# Side-chain edits in a nanobody against barrier-to-autointegration factor

The target was barrier-to-autointegration factor, a small DNA-binding protein, from bdelloid rotifers.

Target sequence: MSSTTSQKFRDFTSEPLKDKQLNEVPGLGPKLASNLEQSGITKAYELLGIYLTLLKNKEYFELWIRDNAGANRHQAKQCADSIDAFCSQFL

Starting nanobody: EVQLVESGGGLVQAGGSLGLSCSASGLDGDPLIMGWYRQAPGKQREFVARILSGGIINYADTVKGRFTISRDNAKNTVYLQMNSLKPEDTAVYYCSSWEVKSGSYWGQGTLVTVSS

Backbone model:
Amino acid sequence: MSSTTSQKFRDFTSEPLKDKQLNEVPGLGPKLASNLEQSGITKAYELLGIYLTLLKNKEYFELWIRDNAGANRHQAKQCADSIDAFCSQFL
Amino acid sequence: EVQLVESGGGLVQAGGSLGLSCSASGLDGDPLIMGWYRQAPGKQREFVARILSGGIINYADTVKGRFTISRDNAKNTVYLQMNSLKPEDTAVYYCSSWEVKSGSYWGQGTLVTVSS
Repeated sequence: MSSTTSQKFRDFTSEPLKDKQLNEVPGLGPKLASNLEQSGITKAYELLGIYLTLLKNKEYFELWIRDNAGANRHQAKQCADSIDAFCSQFL
Repeated sequence: EVQLVESGGGLVQAGGSLGLSCSASGLDGDPLIMGWYRQAPGKQREFVARILSGGIINYADTVKGRFTISRDNAKNTVYLQMNSLKPEDTAVYYCSSWEVKSGSYWGQGTLVTVSS
């Protein structure tokens, strides 16, 4: 079952980001969210800020989140796919 | 070899100001993200501020309005101006950098003590 067909993915990529919390981002479980909060990232829009700083490069973002949040390859891909799809819809 | 060296720490009274700097050497290019973290005795290291290569800046809520991060790319140096210091700001302050090829680097830390 692909993460891009889940209800969480569809919700995240089809509506405005607003003040969504990290647990609304596909690929972010409680441990990853806790790690990001320790790095000062508490909202989905802050994670988007990192992605934009990396010039919307999915591979760079995947490396960053693995290095800075301890994501495995699958979690990093899920998160990057979600943010990239959001950007394609709204940016 | 990449090295991050912090300087500017010291003892300051509450309400005072202190400026930290962090010089990076041995870089093969400009880091995409530089920042500051701090660790008080017996506590987890916590985020303070970061500045991204595009000029985007993030601050921890606990320091917004009091601390200012800035960056001199020509010198590969990042600064943290700390104003209106409180005893709760007492910690070892660490400089950090991140870039695609090499990942993360950390400095050795500089102690800031804020007395009441």

The site was mostly helical, comprising target residues Gln38, Ser39, Ile50, Thr53, Leu54, Tyr60, Leu63, Trp64, Asp67 and Asn68, with Gly40 and Ile41 in a loop. Numbering ran sequentially along each chain, without an antibody scheme.

Every structure, and every judgment of whether binding rose, fell or held, was computed rather than measured. Each variant was compared with the parent, the best design up to that point. The first parent was the starting nanobody, which could not be placed reliably on the target.

## 1. R50Q

This edit removed the charge of Arg50 in CDR2, whose partners were unknown. R50Q probably impaired binding, according to the model. The variant also lacked a reliable pose, so no contact explained the loss.

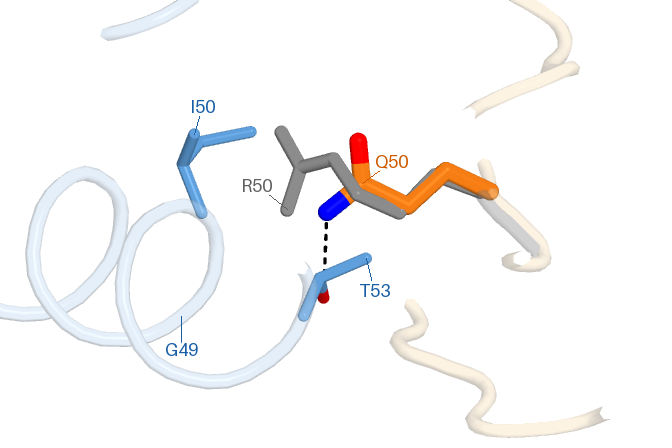
R50Q near target Gly49, Ile50 and Thr53, with the parent overlaid on the variant's pose (old side chain gray, new one orange, target blue). Each close-up shows one of several predicted models, with close polar atoms joined by dashes; the text follows the consensus of the predictions, so the two can differ.

## 2. S104E

Ser104 in CDR3, with no established contacts, became an acidic glutamate. Due to S104E, the predicted interaction was undermined. The pose remained uncertain, leaving open whether charge or length was responsible.

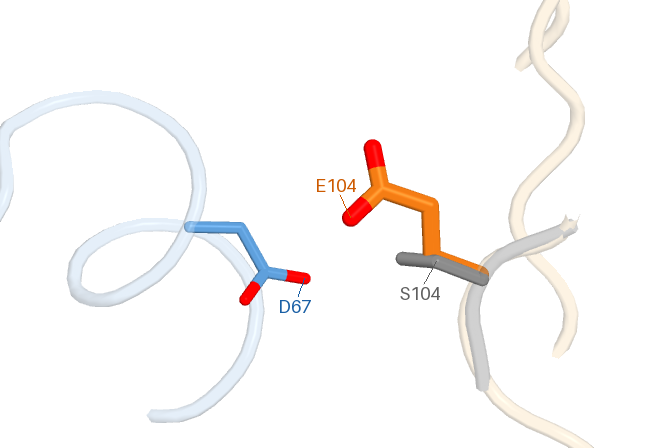
S104E near target Asp67, with the parent overlaid on the variant's pose.

## 3. L52Y

A bulkier aromatic replaced Leu52 in CDR2, another residue without known partners. Predicted binding under L52Y was impaired. Tyrosine may have been too large, but no dependable structure showed this.

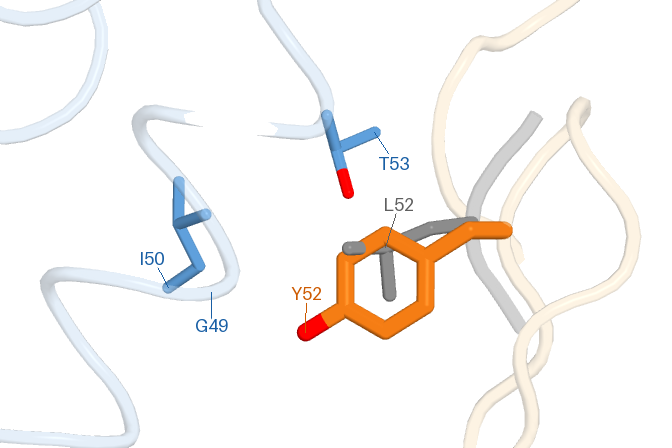
L52Y near target Gly49, Ile50 and Thr53.

## 4. R50S

Arg50, its contacts still undefined, was shortened to serine. The sequence containing R50S was predicted to bind more loosely. No clear pose emerged, but two neutral replacements now suggested that arginine's reach or charge mattered.

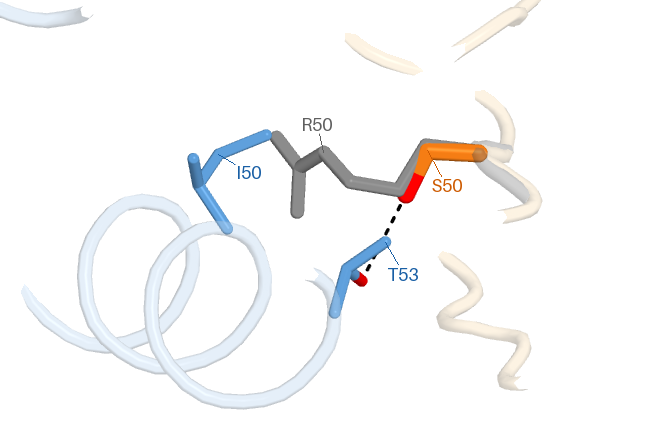
R50S near target Ile50 and Thr53, with the parent overlaid on the variant's pose.

## 5. I56G

Ile56 in CDR2, also without assigned contacts, lost its side chain. I56G probably made no difference to modelled binding. The pose stayed unresolved, and the starting design remained the parent.

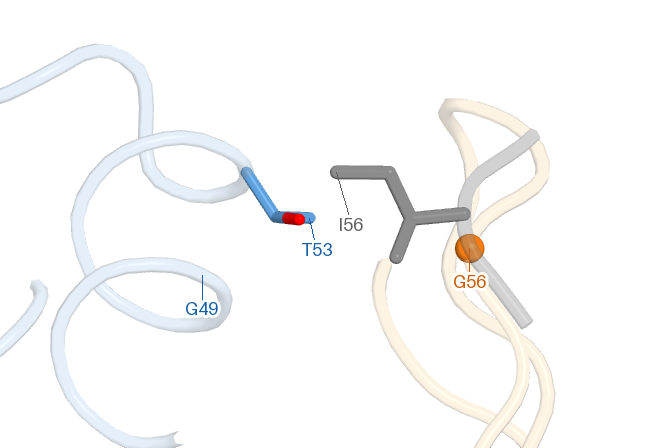
I56G near target Gly49 and Thr53.

## 6. V100P

Val100 in CDR3, which had no known partner, became proline. Due to V100P, the computed interaction was reinforced, and the edit was carried forward.

The nanobody now had a credible pose, with Pro100 resting against the target's Tyr60. Proline restricts the backbone and sits well on aromatic rings, so it may have both shaped the loop and supplied a contact.

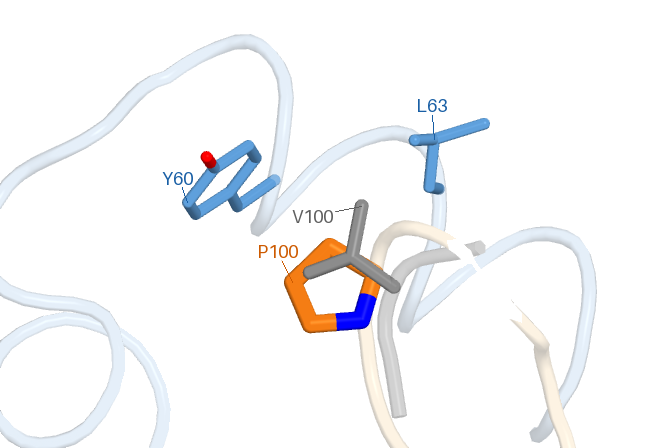
V100P near target Tyr60 and Leu63.

## 7. P100W

Tryptophan replaced Pro100, which lay against the target's Tyr60. Predicted binding under P100W was impaired. The pose became uncertain again, suggesting that a larger ring could not substitute for proline's compact, constrained one.

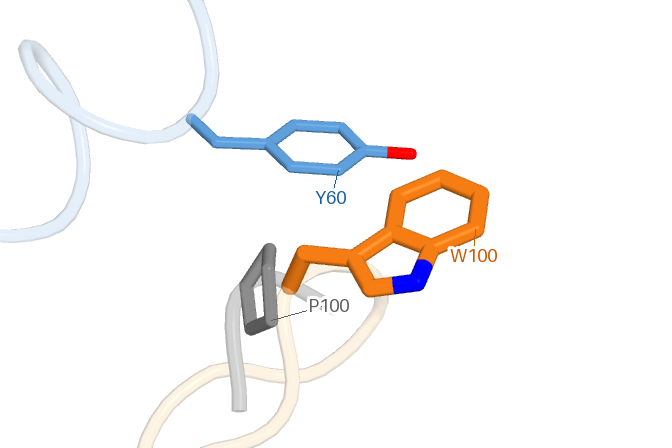
P100W near target Tyr60.

## 8. L52I

Leu52, in contact with the target's Ile50 and Thr53, became its isomer. The sequence containing L52I was predicted to bind about as tightly, and the parent stayed.

Ile52 retained only Thr53, and binder Trp98 left target Leu54. Meanwhile, binder Leu32 reached target Tyr60, while binder Gln44 and the Phe47 backbone hydrogen-bonded to target Gln38. These gains and losses may have offset each other.

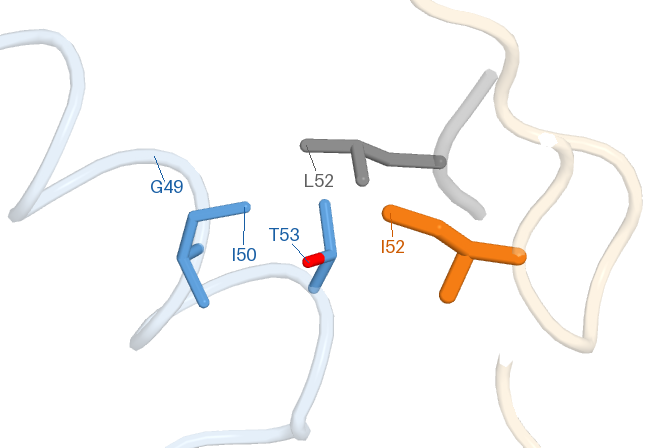
L52I near target Gly49, Ile50 and Thr53.

## 9. P100I

Pro100, the partner of target Tyr60, was exchanged for isoleucine. P100I probably impaired binding in the model. As with valine, no reliable pose was found, so hydrophobicity alone seemed insufficient here.

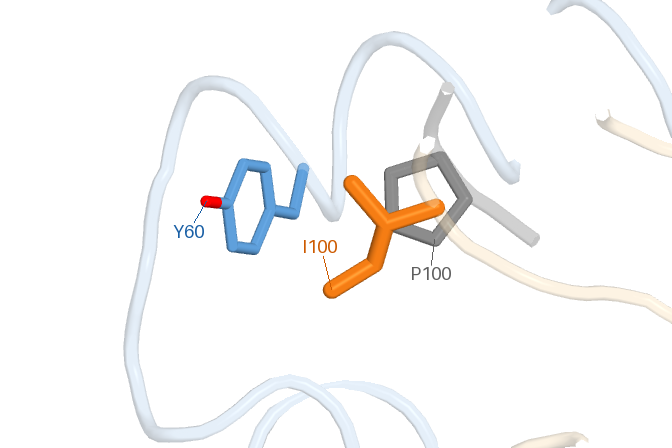
P100I near target Tyr60.

## 10. S53N

Ser53 in CDR2, which only grazed the target's Thr53, became asparagine. With S53N, the predicted interaction was undisturbed, and serine was retained. Asn53 brushed the same residue, apparently adding nothing useful.

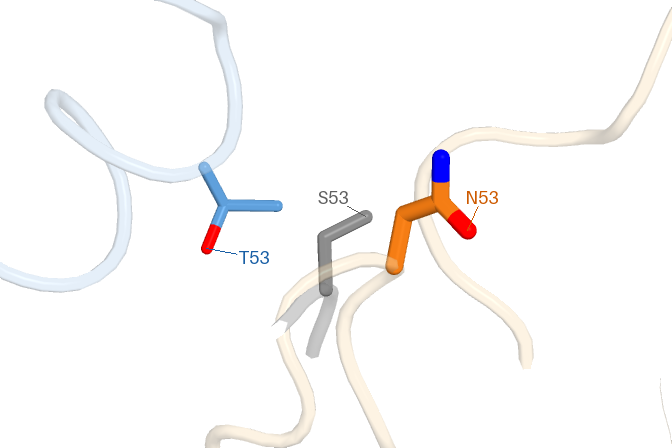
S53N near target Thr53.

## 11. R50T

Threonine replaced Arg50, which in this parent hydrogen-bonded to both the backbone and side chain of target Ser39. Predicted binding under R50T was impaired. The defined pose was lost. Threonine, like glutamine and serine, presumably lacked the reach and hydrogen-bond donors of arginine.

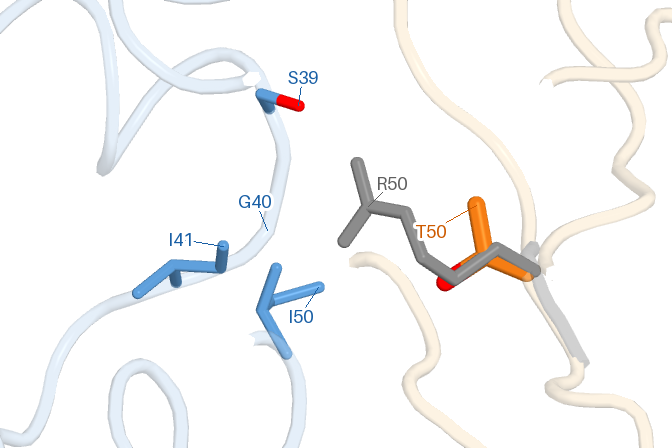
R50T near target Ser39, Gly40, Ile41 and Ile50, with the variant overlaid on the parent's pose.

## 12. I33F

Ile33 in CDR1, nestled against the target's Ile50 and Trp64, became phenylalanine. The sequence containing I33F was predicted to bind more tightly and became the parent.

Phe33 kept those partners and added target Thr53 and Leu54, although binder Trp98 lost touch with Leu54. The broad nonpolar ring probably covered this hydrophobic patch more fully.

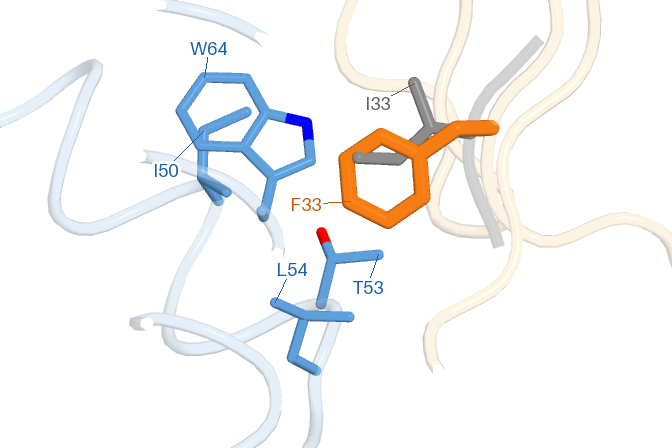
I33F near target Ile50, Thr53, Leu54 and Trp64.

## 13. N58S

Asn58 in CDR2, which skimmed the target's Ser39, Gly40, Ile41 and Ile50, was trimmed to serine. N58S probably improved binding in the model, and it was kept.

Ser58 made no lasting contact. Binder Trp98 regained target Leu54, while binder Ile56 left target Gly49. Removing a poorly engaged amide may have let the surfaces settle together, though the contacts did not establish this.

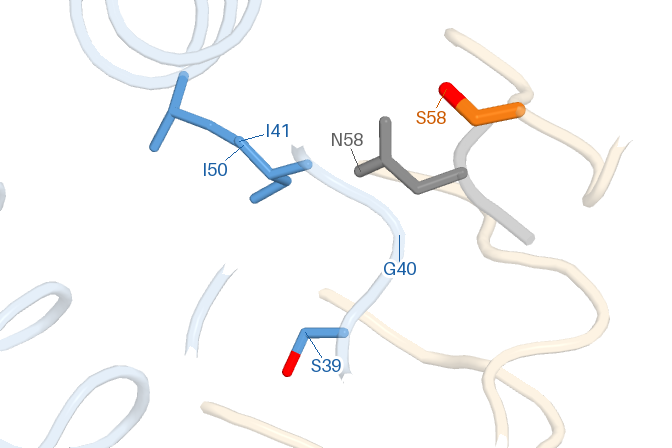
N58S near target Ser39, Gly40, Ile41 and Ile50.

## 14. S104N

Ser104, lightly touching the target's Asp67 and Asn68, became asparagine. Due to S104N, the predicted interaction was reinforced, and the edit joined the parent.

Asn104 hydrogen-bonded to the Asp67 backbone and to Asn68. A neutral amide can both donate and accept such bonds, and it probably reached where serine fell short. The glutamate tried earlier may have been repelled by Asp67.

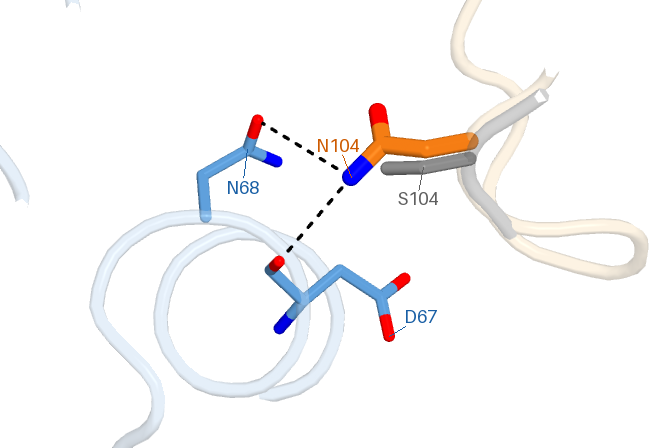
S104N near target Asp67 and Asn68.

## 15. P31L

Leucine replaced Pro31 in CDR1, which sat against the target's Leu54 and Tyr60. Predicted binding under P31L was severely impaired.

Leu31 found no stable partner, and binder Asn104 lost its bond to the target's Asp67 backbone. Proline probably held CDR1 in a shape on which the wider fit depended.

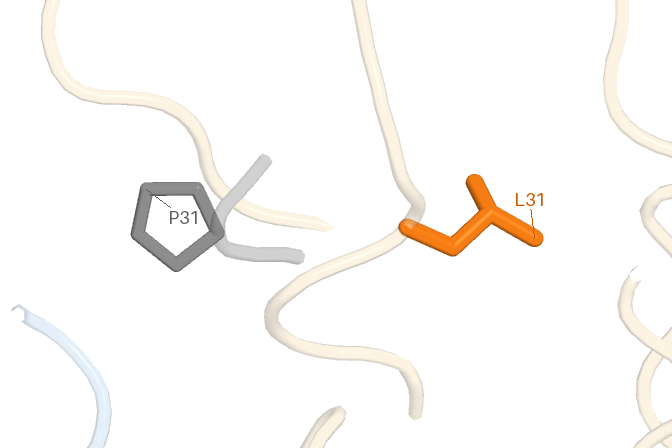
P31L, with the parent overlaid on the variant's pose and no target residue near enough to draw.

## 16. I56S

Ile56, resting on the target's Thr53, became serine. The sequence containing I56S was predicted to bind with unchanged tightness, and the parent stayed. Ser56 made no persistent contact. Together with the glycine result, this suggested that the side chain contributed little.

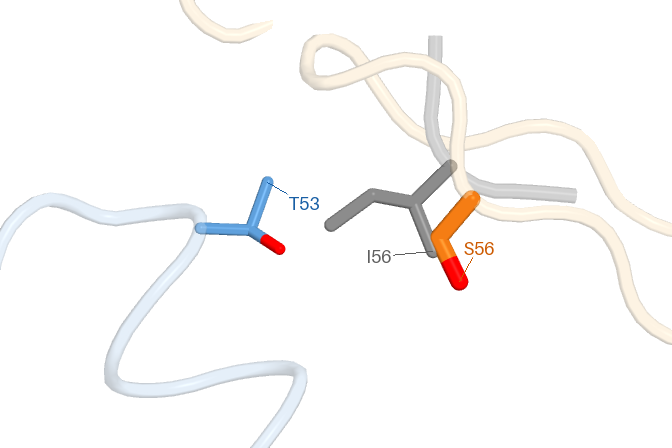
I56S near target Thr53.

## 17. F33Y

A hydroxyl was added to Phe33, which contacted the target's Ile50, Thr53, Leu54 and Trp64. In the model, F33Y greatly impaired binding.

Tyr33 retained only Trp64, now with a hydrogen bond, while binder Leu32 took over Thr53 and Leu54. Binder Pro31 lost target Leu54 and Tyr60, and binder Arg50 lost target Ile41. Accommodating a polar group in a nonpolar patch probably displaced the loop, at a cost the new bond did not repay.

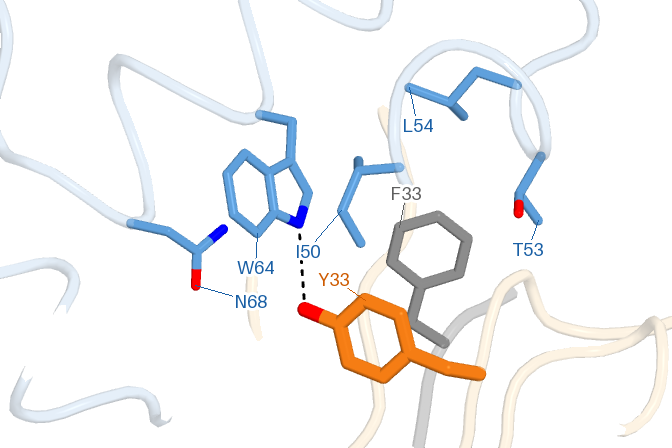
F33Y near target Ile50, Thr53, Leu54, Trp64 and Asn68.

## 18. P100L

Pro100, still against the target's Tyr60, became leucine. Due to P100L, the predicted interaction was badly undermined.

Leu100 still touched Tyr60, and binder Gln44 and Phe47 gained hydrogen bonds to target Gln38. However, binder Pro31 left target Leu54 and Tyr60, and binder Arg50 left target Ile41. Proline's value thus seemed to lie in its shape and rigidity, beyond simply touching Tyr60.

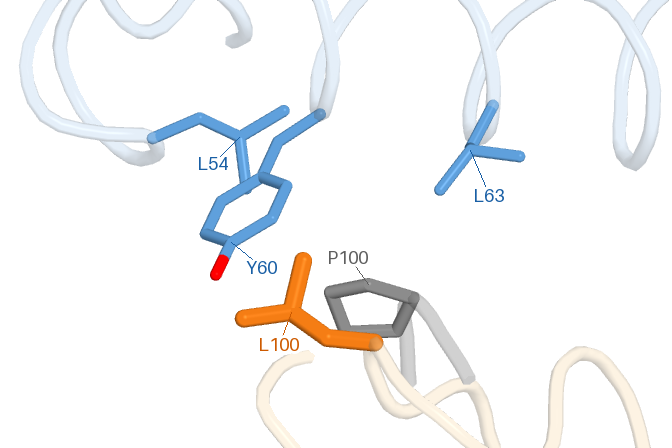
P100L near target Leu54, Tyr60 and Leu63.

## 19. S53N

Ser53, still at the edge of target Thr53, was changed to asparagine in the current parent. Predicted binding under S53N was sharply impaired.

Asn53 had no consistent contact. Binder Leu32 gained target Tyr60, and binder Phe47 formed a backbone hydrogen bond with target Gln38, but Pro31 and Arg50 lost the same contacts as under P100L. Since this edit had been neutral earlier, the refined interface may have become less tolerant, although the local contacts did not show why.

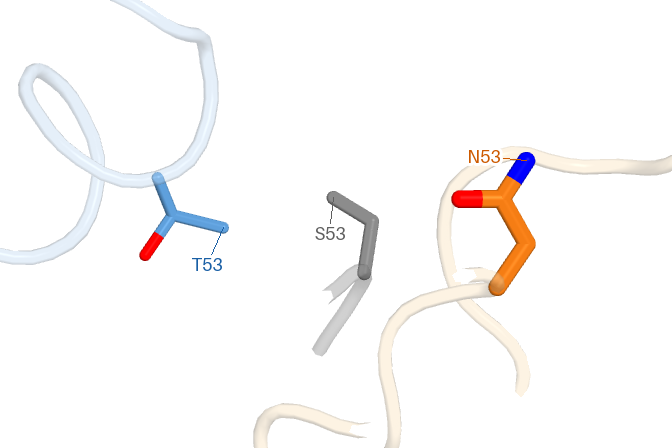
S53N near target Thr53.

## What the predictions favored

The best design carried I33F+N58S+V100P+S104N. It had a confidently modelled interface and far better predicted binding than the start.

Final sequence: EVQLVESGGGLVQAGGSLGLSCSASGLDGDPLFMGWYRQAPGKQREFVARILSGGIISYADTVKGRFTISRDNAKNTVYLQMNSLKPEDTAVYYCSSWEPKSGNYWGQGTLVTVSS

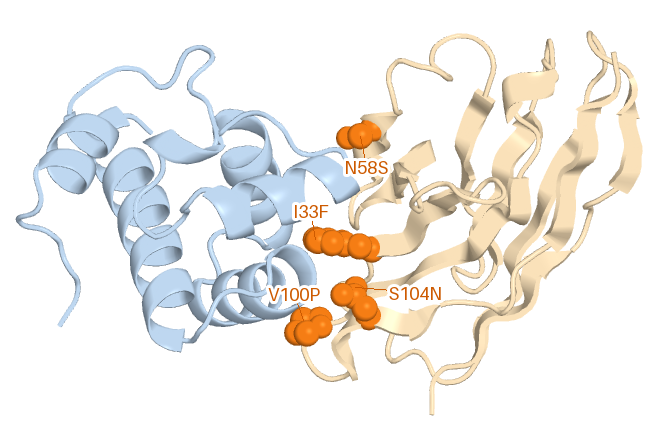
The final complex, with the target pale blue, the binder pale orange and the side chains changed from the start as orange spheres.

The predictions favored a nonpolar core. Binder Phe33 covered target Ile50, Thr53, Leu54 and Trp64, with an aliphatic residue at binder position 52 alongside. Binder Pro31 and Pro100 both met target Tyr60, and no alternative tried matched their rigid rings. Binder Trp98 lay against target Leu54, Leu63, Trp64 and Asp67, hydrogen-bonding to the last, while framework Phe47 covered target Ser39 and Gly40; neither was tested by an edit.

Around this core, the models preferred well-placed hydrogen bonds: a long arginine at binder position 50 for the target's Ser39 backbone, and a neutral amide at 104 for target Asp67 and Asn68. Small serines suited binder positions 53 and 58, while 56 was permissive. The changes to avoid were tyrosine at 33 or 52, glutamate at 104, asparagine at 53 in the refined interface, shortening Arg50, and replacing either proline.